# Mutating a minibinder against a Flavobacterium IPExxxVDY family protein

The target, an IPExxxVDY family protein from Flavobacterium, or possibly one domain of it: MGVQLYILLSQNLKDFMKVEFKAISESDFRETGSILLFNTERPRCYGIIFNEEISFKFGWQSDLITPEINEVSENVYSLGIDLNFAIIDFNKNSIVTNLLLDYFFYLTKLYEDYLYVITELSIIRIELVTFTIIETLYLPDIFKEIVFDKNRIEVKCFNDEIAYFAI

The starting design, a 69-residue minibinder: LRNITKKIRVDILFDVEDAIHKVKEYQGTEEIEKVYEEQYEELLSRYDGEEAEVAEKMFERLVKKFLGI

This is the structural model for those sequences.
């Protein structure tokens, strides 16, 4: 086995290093040495997101809503719950985005080179190359649906108003 | 709706989730509709104006999502 095969196997091990989420107790949260991602003033639930090398711990309030976790690009994960949204780059073992939201998190949508963080009353467009906020669209009423068309992005609210992302 | 503070939104979420847990106890029973209306009315009695609108919409959304009613 040559150096080239070792390099290839090393790269494949990194690619197969599975990222997992696990709910944990409050006592485990206090005792674990995981990196703090976020907490809230009145937490009821705790969790870790981790691979074999590193783990991040967090707390949240809702006992009905579970964190939404998505792989938004290779080994890069988004995490949204309550008033918190974060992006972790497991290639760099770093937190690349960590937001305190104005409105409750609903979901994310990935479209082309952007991640759309959808909340009750706003949508945040994040550029996936830089992990920076490009635009925040404030909604006139509570979010109902988003439609991605070829040349525009249409947001419909429960009061039947429609909003568009500005270029 | 956007003028309601994060602290009040968090308080509303606590109240909504408590209400949903009480409705959930009656899932699969004939009493669930009555308990739903009781919890809906009690929740809204705690809030006025736009805060009540947020509480109502949150309750209706989460009840439909988790209980299917």
């Amino acid at each position: 086995m040559g150096v080239q095969l070792y390099i290839l196997l090393s790269q494949n091990l990194k690619d197969f290093m599975k990222v997992e989420f696990k709910a944990i107790s409050e006592s485990d949260f206090r005792e674990t040495g995981s990196i703090l991602l976020f907490n809230t003033e009145r937490p009821r639930c705790y969790g870790i997101i981790f691979n074999e090398e590193i783990s991040f711990k967090f707390g949240w309030q809702s006992d009905l809503i579970t964190p939404e976790i998505n792989e938004v690009s290779e080994n890069v994960y988004s995490l949204g719950i309550d008033l918190n949204f974060a992006i972790i780059d497991f290639n760099k073992n770093s937190i690349v985005t960590n937001l305190l939201l104005d409105y409750f998190f609903y979901l994310t949508k990935l479209y082309e080179d952007y991640l759309y963080v959808i909340t009750e009353l706003s949508i945040i467009r994040i550029e996936l190359v830089t992990f920076t906020i490009i635009e925040t669209l404030y909604l006139p009423d509570i979010f109902k649906e988003i439609v991605f068309d070829k040349n525009r992005i249409e947001v419909k609210c429960f009061n039947d108003e429609i909003a568009y992302f500005a270029i | 709706l956007r003028n309601i503070t994060k602290k009040i939104r968090v308080d509303i979420l606590f109240d909504v989730e408590d209400a949903i847990h009480k409705v959930k106890e009656y899932q699969g029973t004939e009493e669930i509709e009555k308990v739903y209306e009781e919890q809906y009315e009690e929740l809204l009695s705690r809030y006025d104006g736009e805060e009540a609108e947020v509480a109502e919409k949150m309750f209706e959304r989460l009840v439909k999502k988790f209980l299917g009613i």

The site is mostly loops. On one side, the target's R42 and R44 sit beside a loop running from Q61 to I65. The middle takes in L83 and L100 through Y106, and the other side E120, L121, L139 through I142, F158 and N159. The binder meets this surface with its N-terminal loop and helices 1 and 3.

All structures and binding effects here are predictions; none come from measurements. Each step mutates the best design so far and is judged against it.

## Step 1: M58I+L62N

Swapping in M58I+L62N is predicted to leave a much weaker binder. Both positions are in helix 3. Isoleucine keeps the methionine's contact with target F104, but asparagine only grazes target I65, which the leucine rested against. A polar amide is a poor partner for that hydrocarbon and may be the cause, though the mutations are not separated.

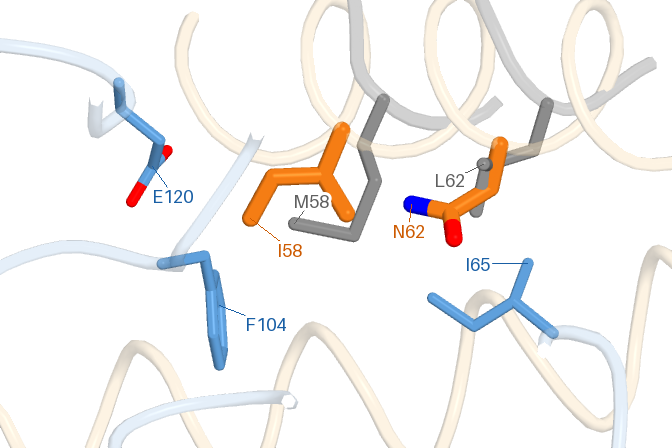
M58I+L62N near target I65, F104 and E120, with old side chains gray, new ones orange and target residues blue. Dashes in these pictures mark polar contacts in a single prediction; the text goes by what most predictions agree on, which may be fewer bonds.

## Step 2: R2H+V54L

The computed verdict on R2H+V54L is improved binding, and both are kept. In the N-terminal loop, histidine preserves the arginine's packing on target Y103, L121 and Y138 and its hydrogen bond to the L139 backbone, and adds one to Y103. In helix 3, the longer leucine just reaches target E120 and I142, where valine had no lasting contact. Either could account for the gain.

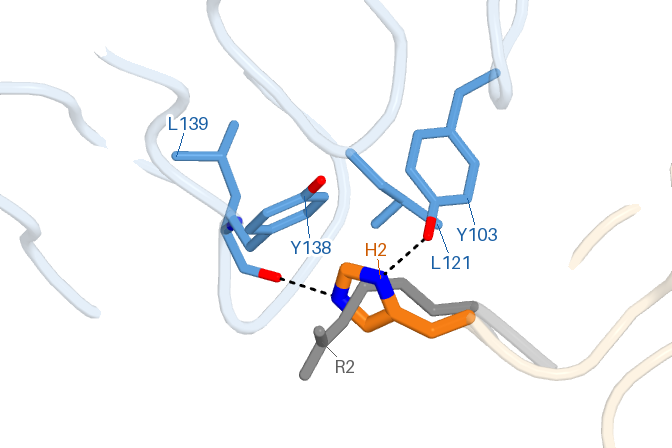
R2H with target Y103, L121, Y138 and L139.

## Step 3: L13M+H21A+K57R

L13M+H21A+K57R is expected to make the binder inferior. Methionine still lies against target F104, but alanine at 21 gives up the histidine's hydrogen bond to target D63 and its packing on D63 and L64. Arginine at 57 reaches target F158 but lacks the lysine's salt bridge to D141. The two lost polar links are the likely cost.

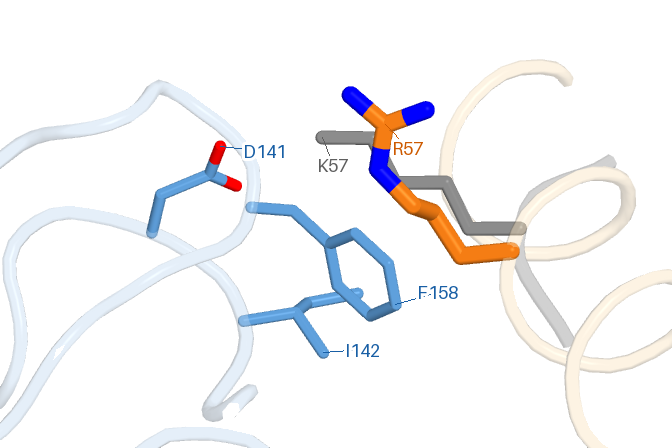
K57R with target D141, I142 and F158.

## Step 4: K6R

Predicted binding moves upward with K6R, which carries forward. Like lysine, this helix 1 arginine forms a salt bridge with target D102, hydrogen-bonds to the L101 backbone and packs on L83. It also reaches target L100, and the binder's R9 picks up a bond to the D102 backbone. The longer side chain seems to fill this spot better, even though the binder's H2 loses its bond to target Y103 and D18 its salt bridge to target R44.

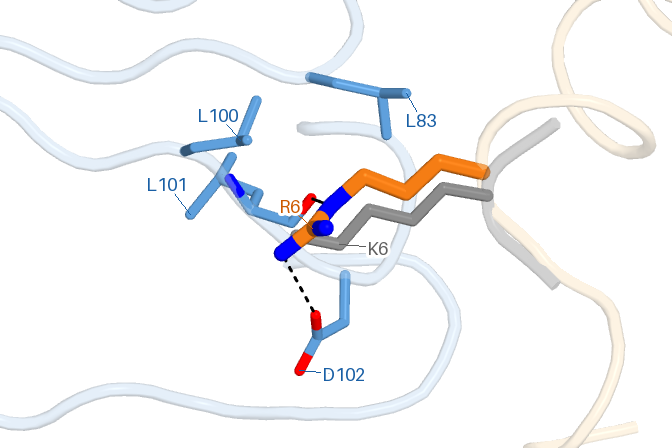
K6R with target L83, L100, L101 and D102.

## Step 5: L1F+L13T+R61I

Swapping in L1F+L13T+R61I gives a far weaker binder in the model. Phenylalanine at the N-terminus adds target L121 to the existing I142 contact. Threonine at 13 trades packing on target S62 for a hydrogen bond to Q61, and isoleucine at 61 leaves target Y106 for F158. The binder's L62 also comes off target I65, so the helices may be seated less well.

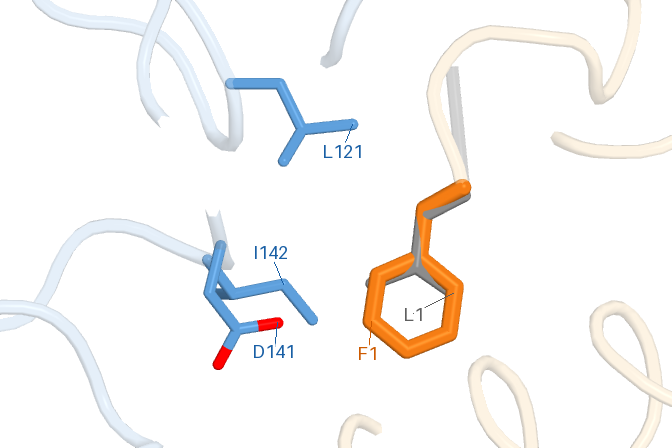
L1F with target L121, D141 and I142.

## Step 6: K7E+I20V+E60L

The verdict on K7E+I20V+E60L is better predicted binding, and all three stay. Lysine at 7 only brushed target R42; with glutamate there, the binder's backbone hydrogen-bonds to it. Replacing a positive charge with a negative one beside an arginine plausibly helps. Valine at 20 covers target L64 as isoleucine did, and position 60 has no persistent target contact before or after.

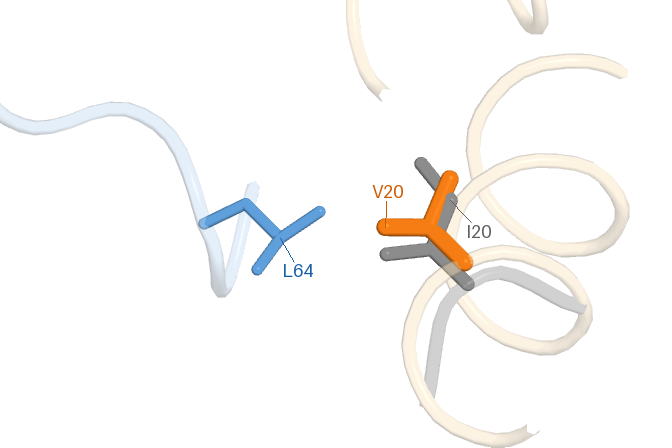
I20V with target L64.

## Step 7: R6M+F14Y

For binding the target, R6M+F14Y is predicted to be far inferior. Methionine still touches target L83, but it cannot pair with D102, and it loses L100 and the bond to the L101 backbone. Tyrosine at 14, also in helix 1, retains only R44 of the phenylalanine's target partners R42, R44 and Q61. Both changes strip contacts, so the blame cannot be divided.

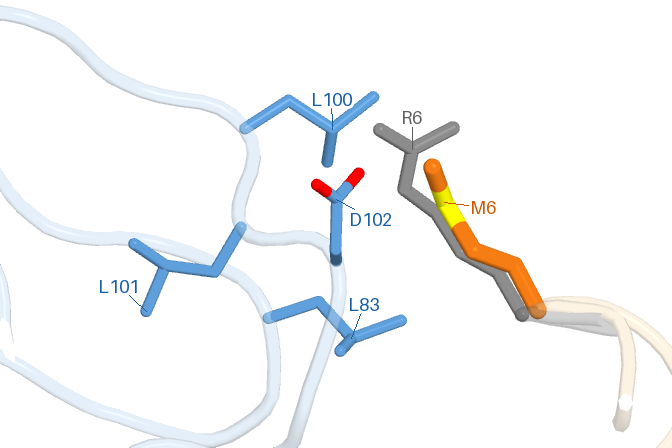
R6M with target L83, L100, L101 and D102.

## Step 8: E17Y

Per the model, binding falls sharply after E17Y. This helix 1 glutamate forms a salt bridge with target R44 and hydrogen-bonds to S62 and the D63 backbone. Tyrosine keeps the S62 bond and lies along the target loop from S62 to I65, but loses the other two links. Broader packing apparently cannot replace the carboxylate, even though that charge sits near the target's acidic D63.

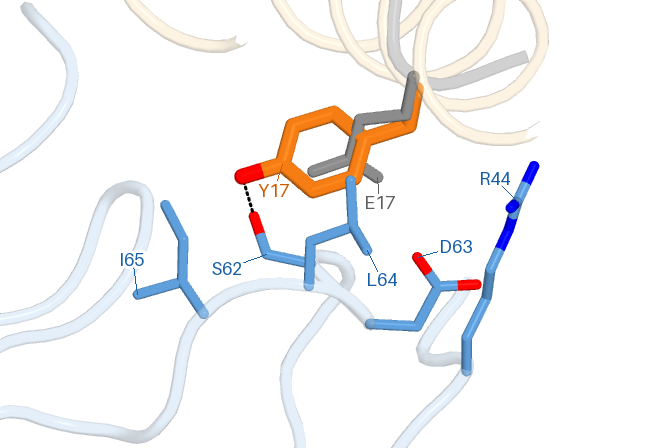
E17Y with target R44, S62, D63, L64 and I65.

## Step 9: L13F

Swapping in L13F is expected to weaken the binder. The ring keeps the leucine's contacts with target S62 and F104 and adds I65. However, its helix 1 neighbours let go: V10 leaves target Q61, and E17 loses its bond to the target's D63 backbone. I suspect the extra bulk nudges the helix off that loop.

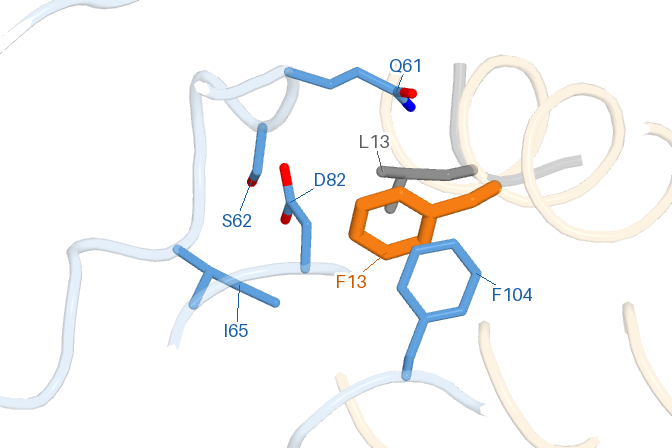
L13F with target Q61, S62, I65, D82 and F104.

## Step 10: E7K

The modelled verdict on E7K is reduced binding. Restoring lysine removes the backbone hydrogen bond to target R42 and leaves position 7 without a stable contact. This isolates one mutation from step 6 and supports a contribution from the glutamate. Since the bond uses the binder's backbone, the side chain probably acts indirectly, perhaps through its charge.

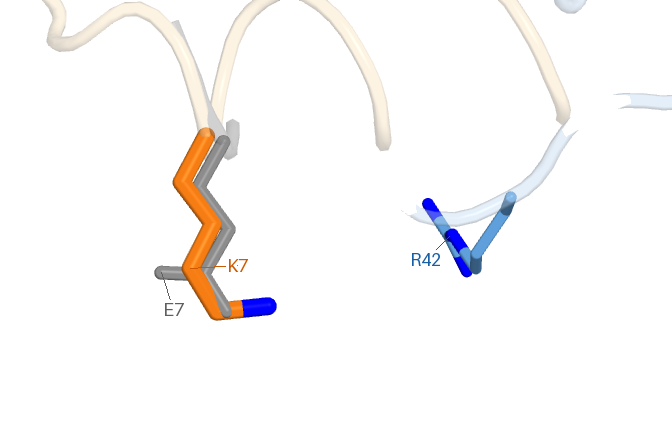
E7K with target R42.

## Step 11: F66I

F66I is predicted to make the binder inferior to the best design so far. The phenylalanine, late in helix 3, spans target L64 and I65, while isoleucine reaches only L64. Helix 1 also sheds contacts with target Q61, S62 and D63. Being hydrophobic seems insufficient here without the ring's reach.

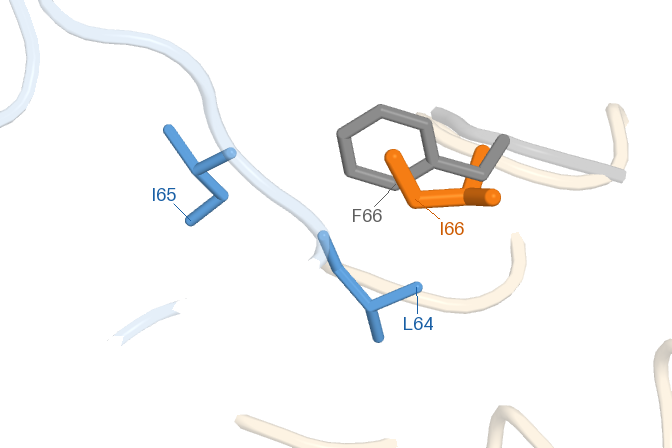
F66I with target L64 and I65.

## Step 12: L13V+L54M+F66I

Computed binding moves downward after L13V+L54M+F66I. The shorter valine holds target F104 but misses S62, and methionine at 54 skims target E120 and I142 just as leucine did. Isoleucine at 66 again misses target I65. F66I already fared worse alone, so this says little about the other two.

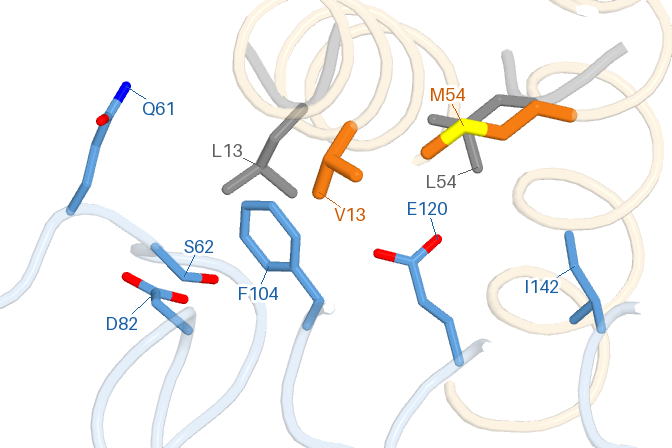
L13V+L54M with target Q61, S62, D82, F104, E120 and I142.

## Step 13: F14I+E17S+F66E

Swapping in F14I+E17S+F66E leaves a weaker binder by prediction. Isoleucine at 14 keeps target R44 but loses R42 and Q61. Serine at 17 gives up the glutamate's salt bridge and hydrogen bonds, and glutamate at 66 loses target I65. The binder's D18 regains its salt bridge to target R44, which may soften these losses.

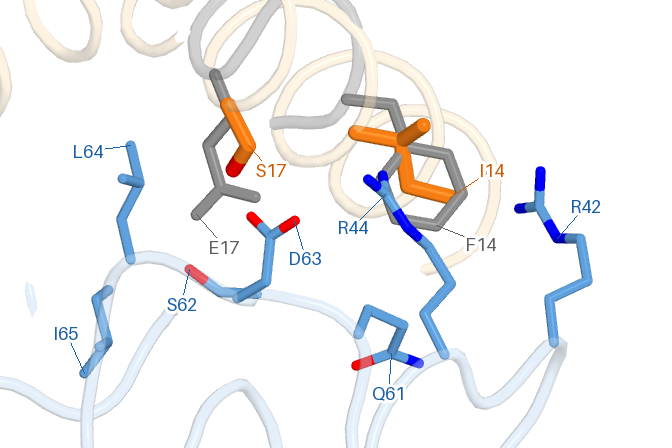
F14I+E17S with target R42, R44 and Q61 through I65.

## Step 14: L13F+H21I+F66Y

The computed verdict on L13F+H21I+F66Y is greatly reduced binding. The model cannot place this variant reliably, so there are no new contacts to explain the drop. All three original residues touch the target's S62 to I65 loop. L13F was already unfavourable alone, and an isoleucine side chain cannot supply the histidine's hydrogen bond to target D63.

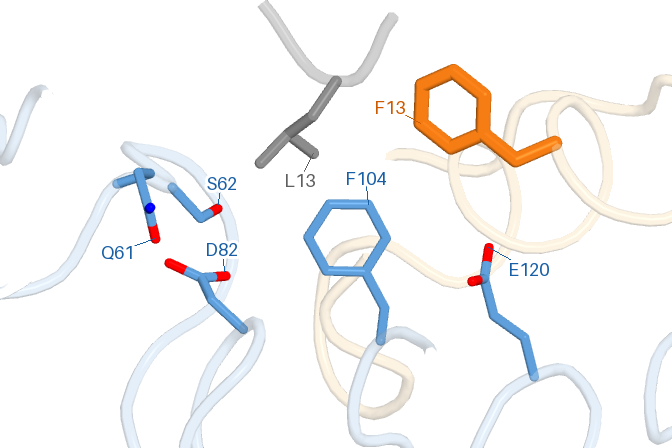
L13F, with the variant laid onto the earlier design's pose, near target Q61, S62, D82, F104 and E120.

## Step 15: L13A+F14L+R61Y

L13A+F14L+R61Y is expected to make the binder far inferior. Alanine at 13 keeps target F104 but loses S62, and leucine at 14 keeps target Q61 but loses both R42 and R44. Tyrosine at 61 packs on target Y106 as arginine did. Shrinking two adjacent helix 1 residues is the likelier culprit, particularly removing an aromatic face, which suits arginine neighbours.

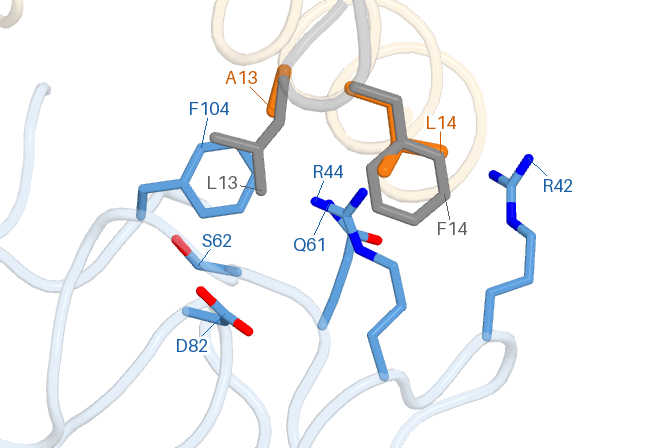
L13A+F14L with target R42, R44, Q61, S62, D82 and F104.

## Step 16: E17R+L54P+K57R

Per the model, binding drops steeply after E17R+L54P+K57R. Arginine at 17 turns the salt bridge with target R44 into a meeting of like charges, and arginine at 57 again loses the bridge to target D141. Proline leaves the slight contacts at 54 unchanged but may distort helix 3. Any of these could contribute.

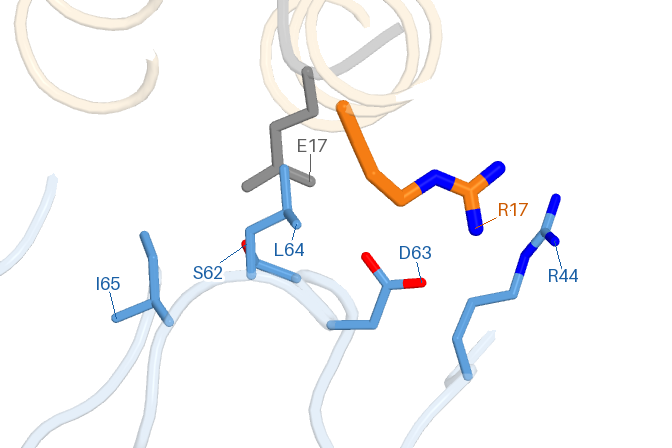
E17R with target R44 and S62 through I65.

## The final design

The best design overall is the one from step 6: LHNITREIRVDILFDVEDAVHKVKEYQGTEEIEKVYEEQYEELLSRYDGEEAELAEKMFLRLVKKFLGI

It carries R2H+K6R+K7E+I20V+V54L+E60L. Its predicted binding is far better than the starting design's, and its interface is modelled with confidence.

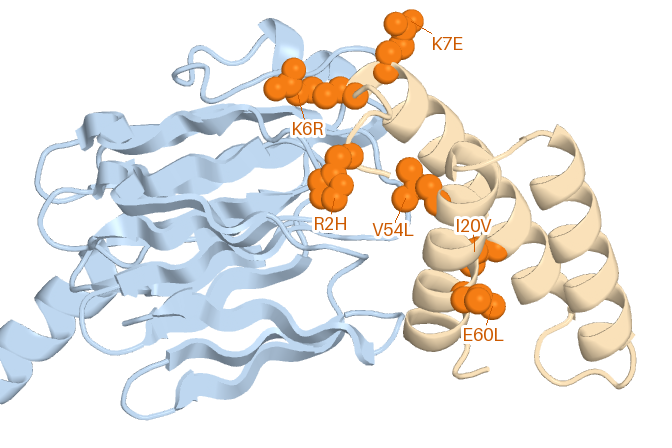
The whole final complex, with the target pale blue, the binder pale orange and side chains that differ from the start as orange spheres.

## What this target wants

The predictions favor a helix 1 whose charges complement the target's. Single mutations support arginine at 6 for target D102 and L100, glutamate at 7 near target R42, and glutamate at 17 for target R44 and the adjoining loop. The binder's R9 and D11 also form salt bridges, with target E120 and R42, but were never varied.

For packing, the predictions favor leucine at 13 against target S62 and F104, and phenylalanine at 66 across target L64 and I65. Evidence from combined mutations is less certain, but points to phenylalanine at 14 by the target's two arginines, histidine at 21 for target D63, lysine at 57 for target D141 and leucine at 62 for target I65. Histidine at 2 and leucine at 54 help as a pair.

They argue against resizing position 13, shrinking the rings at 14 and 66, placing positive charge beside target R42 or R44, and trading a salt bridge for more packing.